Q: How does an antibody grip a helical surface where charged side chains sit among small hydrophobic patches, with strands alongside? The target is a bacterial DUF1330 domain-containing protein.

Its sequence: MIKPAYWMARSQVINPAEYSEYVKRAGPASRDYGAEILSRGGRFEILEGTLQFQRFVLVKYPSFDAAMDFYHSQAYREAAAFRLSGAGINELVIVEGEDSG

The starting antibody Fv: VH: EVQLVESGGGLVQPGGSLRLSCAASGFTFSDYIMNWVRQAPGKGLEWVGEIQSKNFNYTTHYAESVKGRFTISRDDSKNSLYLQMNSLKTEDTAVYYCARREVVLLKLQGVPPEPVPWGQGTTVTVSS VL: DIVMTQTPLSLSVTPGQPASISCKSSQSLDDWYGDNFLNWVLQKPGQSPQRLIYEASNRYSGVPDRFSGSGSGTDFTLKISRVEAEDVGVYYCMQDLGRFTFGQGTKLEIK

Co-folded model of the target and the binder:
């Protein structure tokens, strides 16, 4: 059985205009890799740790390889250029799930 | 208060040239992708082109109908966007609007910001 | 480019009656983070377009309650619960996910 994987990110947005371009491009591109958005503009609360992060993202992929393939795709790398220009600080991890469904 | 004010429109002959300006205020102009949009008389709205921020080398993209004839530029020190129109055709007759690319990530915690309103536009008439 | 298709292209409405305008996009306008890139604008006769609705369902400041937007994915609707004479004009849906593209417009007239 192929286990799902979870794209988990937290972000500090520095240049909202450029970061927004990253989001506008990365979102549609992720659909080709089976992305299922689990947190969609949802409320969050930081209970411990740094308060500098303003945004939390949770996306399910059908497999670890699908998530990694998206991260390394040309479409994602082109979108990510808008973020990596200094528009934000991301902590991004892909975690393999234990759930069967 | 966020404003976009277009100017420079007028009457011009086919084959002529005209330069439009857009003055921006109330936001950090240099951060944003900026656009030109037009509306021919009795027709719908049509995208003309875009110019990216300095961080992306002011790269431009154009609708096929204007490619090679129109040039978008910007001056971030003056908060100004420009459209140089050359080799004008009668089908370029329109009201021209500048428009800011909208930001969606401002739905961080708190009240989401409203997108920028449109300006009044500037009219270009190309006729012999 | 993302194609936007509006129906109907023309409406004639008795004052006080409801109106409904449909907009379909050629691809989903939902974003990765749960936002949406569908906007509605109104162009009154002789005026520039004014914004009514952003992100499919949020009214701009000063837009009356009788205007409401709904929808997600590729299917969106603008409703006016009771049409007034001042609502006359052309309504456009537009998207800001990709390069700006617009519906054909829906002309609203009073009977």
């Amino acid at each position: 059985m192929i286990k799902p994987a979870y794209w988990m990110a937290r972000s500090q947005v520095i240049n909202p205009a450029e970061y927004s371009e990253y989001v506008k491009r990365a979102g549609p591109a992720s659909r080709d890799y089976g992305a299922e958005i689990l947190s969609r503009g949802g409320r969050f609360e930081i209970l411990e740790g740094t308060l500098q992060f303003q945004r939390f993202v949770l996306v399910k992929y059908p497999s670890f390889d699908a998530a990694m393939d998206f991260y390394h795709s040309q479409a994602y790398r082109e979108a990510a250029a808008f973020r990596l220009s200094g528009a934000g600080i991301n902590e991004l991890v892909i975690v393999e799930g234990e759930d069967s469904g | 208060e966020v404003q976009l004010v277009e100017s420079g429109g007028g009457l011009v002959q086919p084959g002529g040239s005209l330069r439009l300006s857009c003055a921006a205020s109330g936001f950090t102009f240099s951060d944003y992708i900026m656009n030109w949009v037009r509306q021919a008389p009795g027709k719908g709205l049509e995208w003309v082109g875009e110019i990216q921020s300095k961080n992306f080398n002011y790269t431009t993209h154009y609708a096929e109908s204007v490619k090679g004839r129109f040039t978008i530029s910007r001056d971030d020190s003056k908060n100004s966007l420009y459209l140089q129109m050359n080799s004008l055709k009668t089908e370029d007759t329109a009201v021209y609007y500048c428009a800011r690319r909208e930001v969606v990530l401002l739905k961080l915690q708190g009240v989401p910001p409203e997108p920028v309103p449109w300006g009044q536009g500037t009219t270009v008439t190309v006729s012999s | 480019d993302i194609v936007m298709t509006q129906t109907p292209l023309s409406l004639s409405v008795t004052p006080g009656q409801p109106a409904s305008i449909s907009c379909k996009s050629s691809q989903s306008l939902d974003d990765w983070y749960g936002d949406n890139f569908l906007n509605w604008v109104l162009q009154k006769p002789g005026q520039s377009p004014q914004r009514l609705i952003y992100e499919a369902s949020n009214r701009y400041s000063g837009v009356p309650d009788r205007f409401s937007g709904s929808g997600s994915g590729t299917d969106f609707t603008l409703k006016i619960s009771r049409v007034e004479a001042e609502d006359v004009g052309v309504y456009y849906c537009m998207q800001d996910l990709g390069r700006f593209t617009f519906g054909q417009g829906t002309k609203l007239e009073i009977k």

A: It has to pair the charges while fitting closely around the patches. All structures and outcomes here are computed predictions, untested by experiment. H: and L: mark the binder's heavy and light chains, target residues have no prefix, and numbering is sequential along each chain. Each mutant builds on the running best.

Q: Which direction does binding move with H:V103H?

A: Sharply downward, in the prediction. In CDR-H3, H:Val103 rests against Pro16, Ala17 and Ser20. The mutant has no reliable pose, possibly because a ring is too bulky so near the helix.

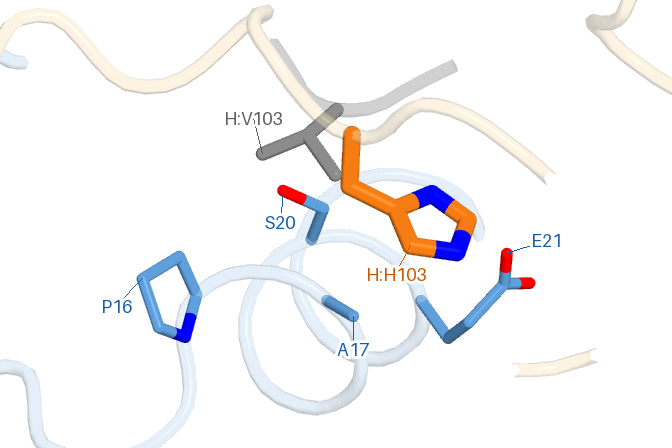
H:V103H beside Pro16, Ala17, Ser20 and Glu21, with the old side chain gray, the new one orange and target residues blue. Dashes in these pictures mark polar contacts in a single prediction; only those that persist from model to model count as bonds in the text.

Q: Does H:N55G/L:W32F/L:N36L make the antibody bind better?

A: No, it is predicted to bind worse. H:Asn55 hydrogen-bonds to Glu18, L:Trp32 lies against a broad patch including Trp7, Ala26 and Gly27, and L:Asn36 has no steady contact. The mutant's placement is uncertain, and no single mutation can be blamed.

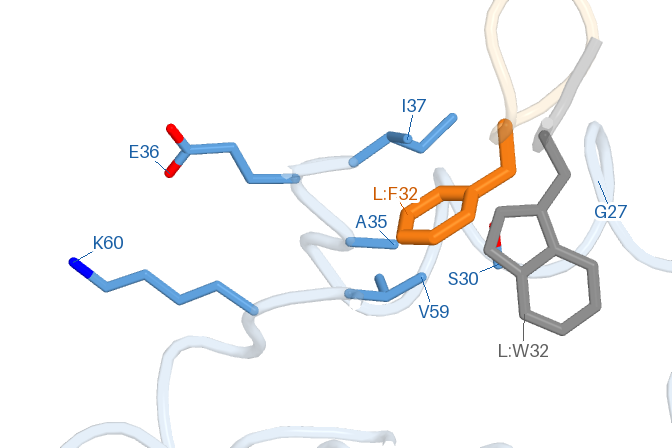
L:W32F overlaid on the earlier pose, near Gly27, Ser30, Ile37 and Val59.

Q: Is binding lower or higher after H:V103A?

A: Higher, as modelled, and this becomes the running best. Alanine only grazes the three residues that valine touches, while H:Lys107 gains contact with Gly41. Together with the histidine result, this suggests that a small side chain lets the loop settle better.

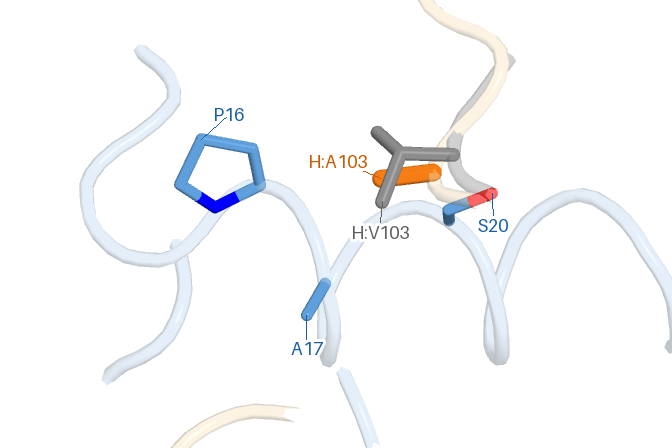
H:V103A beside Pro16, Ala17 and Ser20.

Q: Does H:R101W weaken the hold?

A: Yes, the predicted hold is greatly reduced. H:Arg101 forms a salt bridge with Glu21, despite the nearby positive charges of Lys24 and Arg25. Tryptophan cannot pair that way, which may be why no dependable pose emerges.

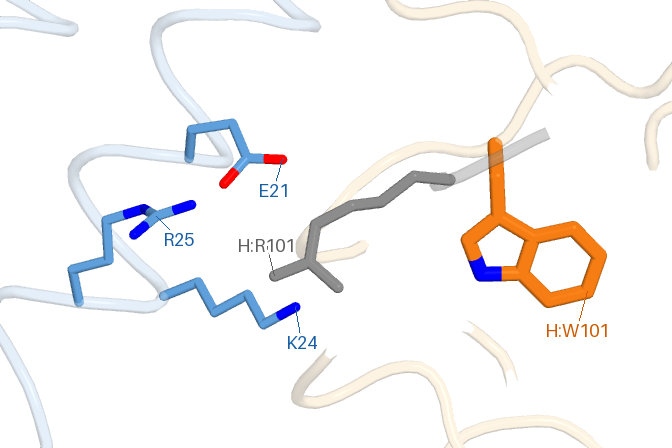
H:R101W beside Glu21, Lys24 and Arg25.

Q: Which way does binding go with L:Y33F/L:L97H?

A: Far downward, by prediction. L:Tyr33 hydrogen-bonds to Tyr19 and touches Val23, Arg55 and Val57, while L:Leu97 covers Lys24 and Pro28. Removing the hydroxyl or making that cover polar could hurt, but the new pose is too uncertain to tell.

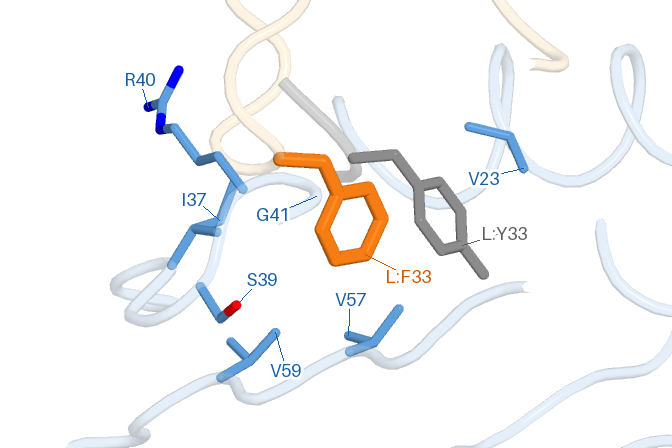
L:Y33F overlaid on the earlier pose, near Val23, Gly41 and Val57.

Q: Does H:V104N/L:D30E improve binding?

A: Yes, predicted binding goes up, and both mutations carry forward. H:Asn104 only brushes Ser20, where valine makes a backbone hydrogen bond. L:Glu30 keeps the Arg40 salt bridge but loses a backbone bond to Arg31.

Nearby, L:Trp32 gains packing and a backbone bond with Val23, and L:Asp31 meets Lys24, although H:Lys107 leaves Gly41 and L:Leu97 leaves Pro28. The benefit may come from CDR-L1 reseating, since the mutated residues' own contacts do not explain it.

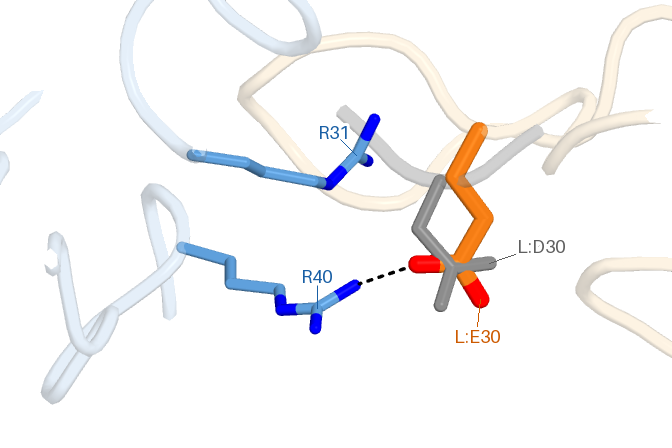
L:D30E beside Arg31 and Arg40.

Q: Is binding lower or higher after H:E102S/H:L105M/L:F37H?

A: Much higher in the prediction, making this the running best. H:Ser102 keeps the backbone bond to Lys24 and adds another hydrogen bond to it. H:Met105 extends leucine's contacts with Tyr19 and Ser20 to Pro16 and Val23, and its backbone bonds to Ser20. L:His37 lies against Lys24, as phenylalanine does.

Further along, H:Leu108 gains a backbone bond to Gln54, and H:Gln109 bonds to the backbone of Val13 and Ile14. Bonds from H:Asp31 to Asn15 and H:Ser53 to Glu18 disappear. Small serine and flexible methionine may help CDR-H3 follow the helix, though the three mutations share the credit.

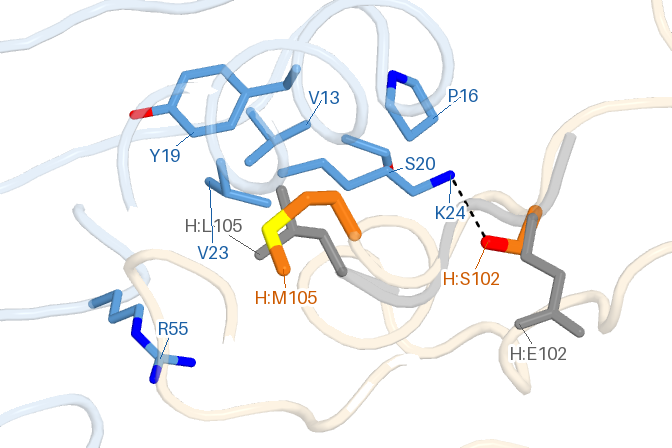
H:L105M/H:E102S beside Pro16, Tyr19, Ser20, Val23 and Lys24.

Q: Does H:S53V/H:Q109N loosen the grip?

A: Yes, the modelled grip is far weaker, with no trustworthy pose. Asparagine may be too short to reach the backbone of Val13 and Ile14. Valine also puts a nonpolar group where H:Ser53 skims the charged Glu18.

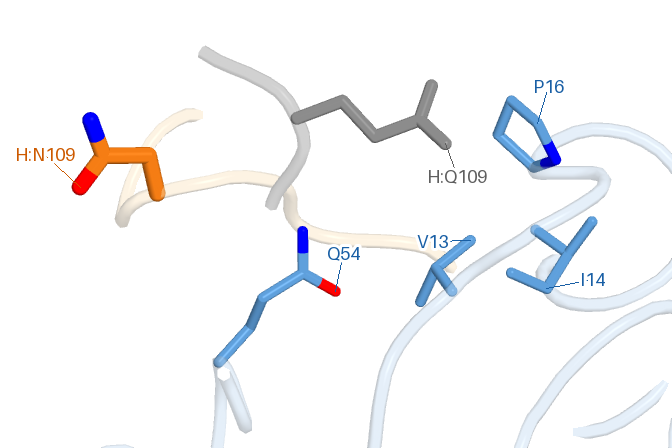
H:Q109N overlaid on the earlier pose, near Val13, Ile14, Pro16 and Gln54.

Q: Where does binding move with H:N104A/L:W32F?

A: Downward, as computed. H:Ala104 keeps the backbone bond to Ser20 but lacks asparagine's side-chain bond. L:Phe32 occupies much the same patch as tryptophan, trading Val59 for Trp7 and Phe70, while H:Met105 loses Val23. Either mutation could be responsible.

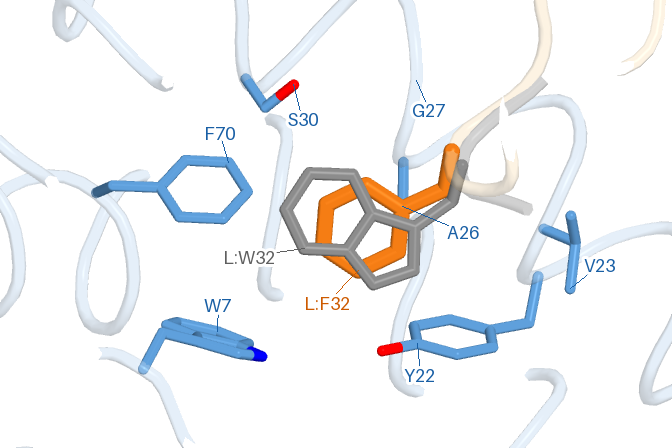
L:W32F among Trp7, Tyr22, Val23, Ala26 and Phe70.

Q: Does H:F56R/H:R101K/L:W32F bind better?

A: No, it is predicted to bind far worse. H:Phe56 spans Glu18, Ala81 and Phe82, whereas arginine touches only Phe82. H:Lys101 retains the Glu21 salt bridge without arginine's packing, and L:Phe32 loses Tyr22 while gaining Trp7 and Val57. CDR-H3 also sheds hydrogen bonds to Ser20, Gln54 and Ile14, so the cost may be spread widely.

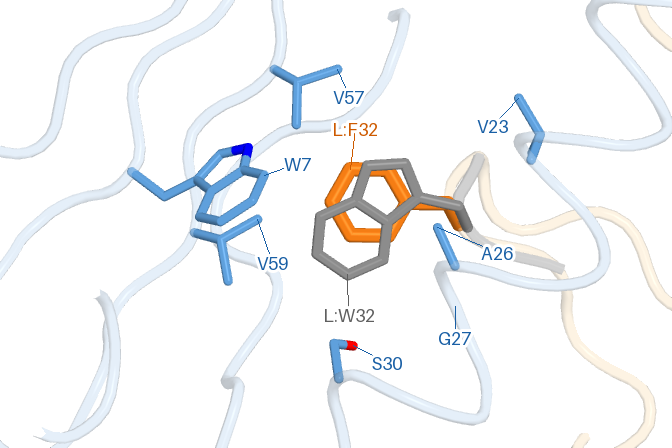
L:W32F among Trp7, Val23, Gly27, Val57 and Val59.

Q: Is binding lower or higher with H:S102N/L:Y33R?

A: Much lower, by prediction, and the pose is unresolved. Asparagine may disturb the bonds from H:Ser102 to Lys24. L:Tyr33 lies against Val23 and Arg55, so arginine there could face repulsion from Arg55.

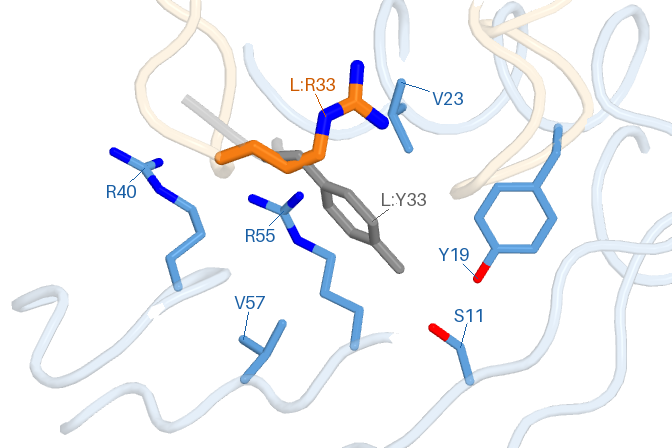
L:Y33R overlaid on the earlier pose, near Tyr19, Val23, Arg40 and Arg55.

Q: Does H:R101L/H:M105L/L:W32F reduce the hold?

A: Yes, the expected hold falls steeply. The mutations remove the charge facing Glu21, restore a branched side chain where methionine stretches from Pro16 to Val23, and shrink the ring beside Gly27. With no settled pose, their separate effects are unclear.

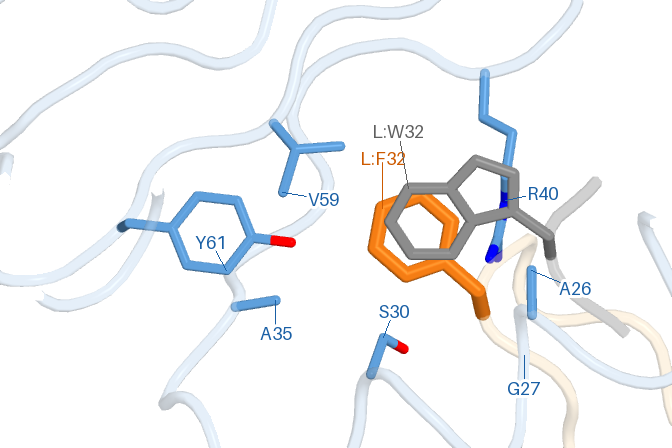
L:W32F overlaid on the earlier pose, near Ala26, Gly27, Ser30 and Val59.

Q: Which direction does binding take with H:L108T/L:E30D/L:D31S?

A: Steeply downward, as modelled. H:Leu108 touches Val13, L:Glu30 pairs with Arg40, and L:Asp31 meets Val23. All three replacements are shorter and might reach less well, but the mutant cannot be placed reliably.

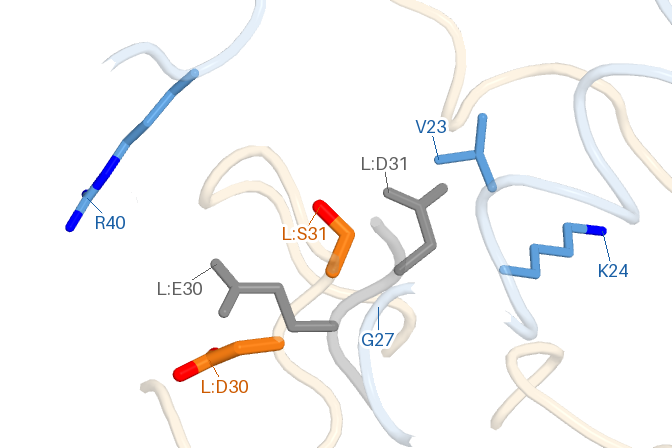
L:D31S/L:E30D beside Val23, Lys24, Gly27 and Arg40.

Q: Does L:G34E strengthen binding?

A: No, predicted binding is worse. L:Gly34 hardly meets Arg40, whereas glutamate lies against it and forms a salt bridge, so the contacts do not explain the decline. Perhaps the loop needs glycine's backbone freedom.

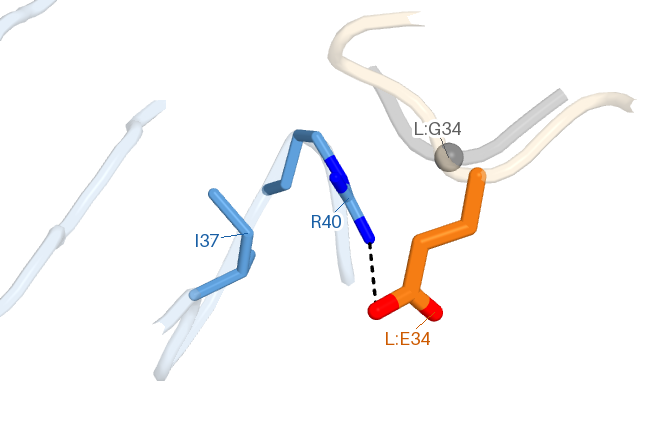
L:G34E beside Ile37 and Arg40.

Q: Is binding lower or higher after H:Y32I/H:R101Y/H:L108H?

A: Far lower in the prediction, with no convincing pose. H:Tyr32 covers Ala17, H:Arg101 pairs with Glu21, and H:Leu108 sits against Val13. Losing the charge pair while reshaping both packing sites is a plausible cause.

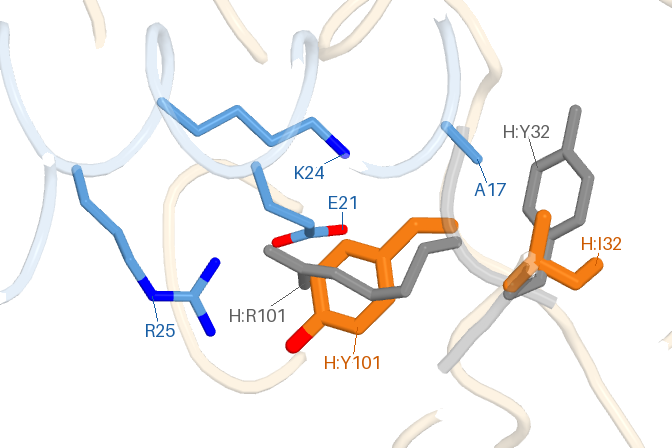
H:R101Y/H:Y32I overlaid on the earlier pose, near Ala17, Glu21, Lys24 and Arg25.

Q: Which design comes out best overall?

A: The one carrying H:E102S/H:V103A/H:V104N/H:L105M/L:D30E/L:F37H, which is predicted to bind far better than the start.

Its sequence: VH: EVQLVESGGGLVQPGGSLRLSCAASGFTFSDYIMNWVRQAPGKGLEWVGEIQSKNFNYTTHYAESVKGRFTISRDDSKNSLYLQMNSLKTEDTAVYYCARRSANMLKLQGVPPEPVPWGQGTTVTVSS VL: DIVMTQTPLSLSVTPGQPASISCKSSQSLEDWYGDNHLNWVLQKPGQSPQRLIYEASNRYSGVPDRFSGSGSGTDFTLKISRVEAEDVGVYYCMQDLGRFTFGQGTKLEIK

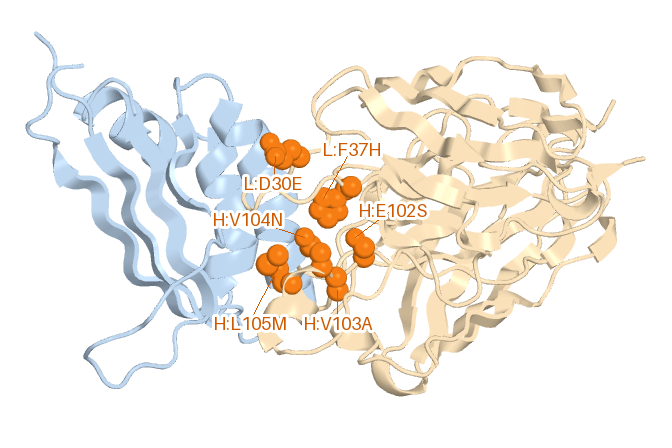
The final complex, with the target pale blue, the binder pale orange and the mutated side chains as orange spheres.

Q: What does this target want from a binder?

A: The predictions favor a CDR-H3 that hugs the helix. Positive H:Arg101 pairs with Glu21, H:Ala103 stays small, polar H:Ser102 and H:Asn104 bond to Lys24 and Ser20, and flexible H:Met105 covers the nonpolar surface. Hydrophobic H:Leu108 and the long amide of H:Gln109 secure the region around Val13.

They also favor aromatic side chains on either side, with H:Phe56 against Phe82 and L:Trp32 and L:Tyr33 around Val23, plus acidic L:Glu30 and L:Asp96 facing Arg40 and Lys24. Most of these preferences rest on contacts or combined mutations.

The clearest things to avoid are histidine in place of H:Ala103, tryptophan for H:Arg101 and glutamate for L:Gly34, even though that one adds a salt bridge. Every mutant replacing H:Arg101 or L:Trp32 fares worse, although L:Trp32 never changes alone.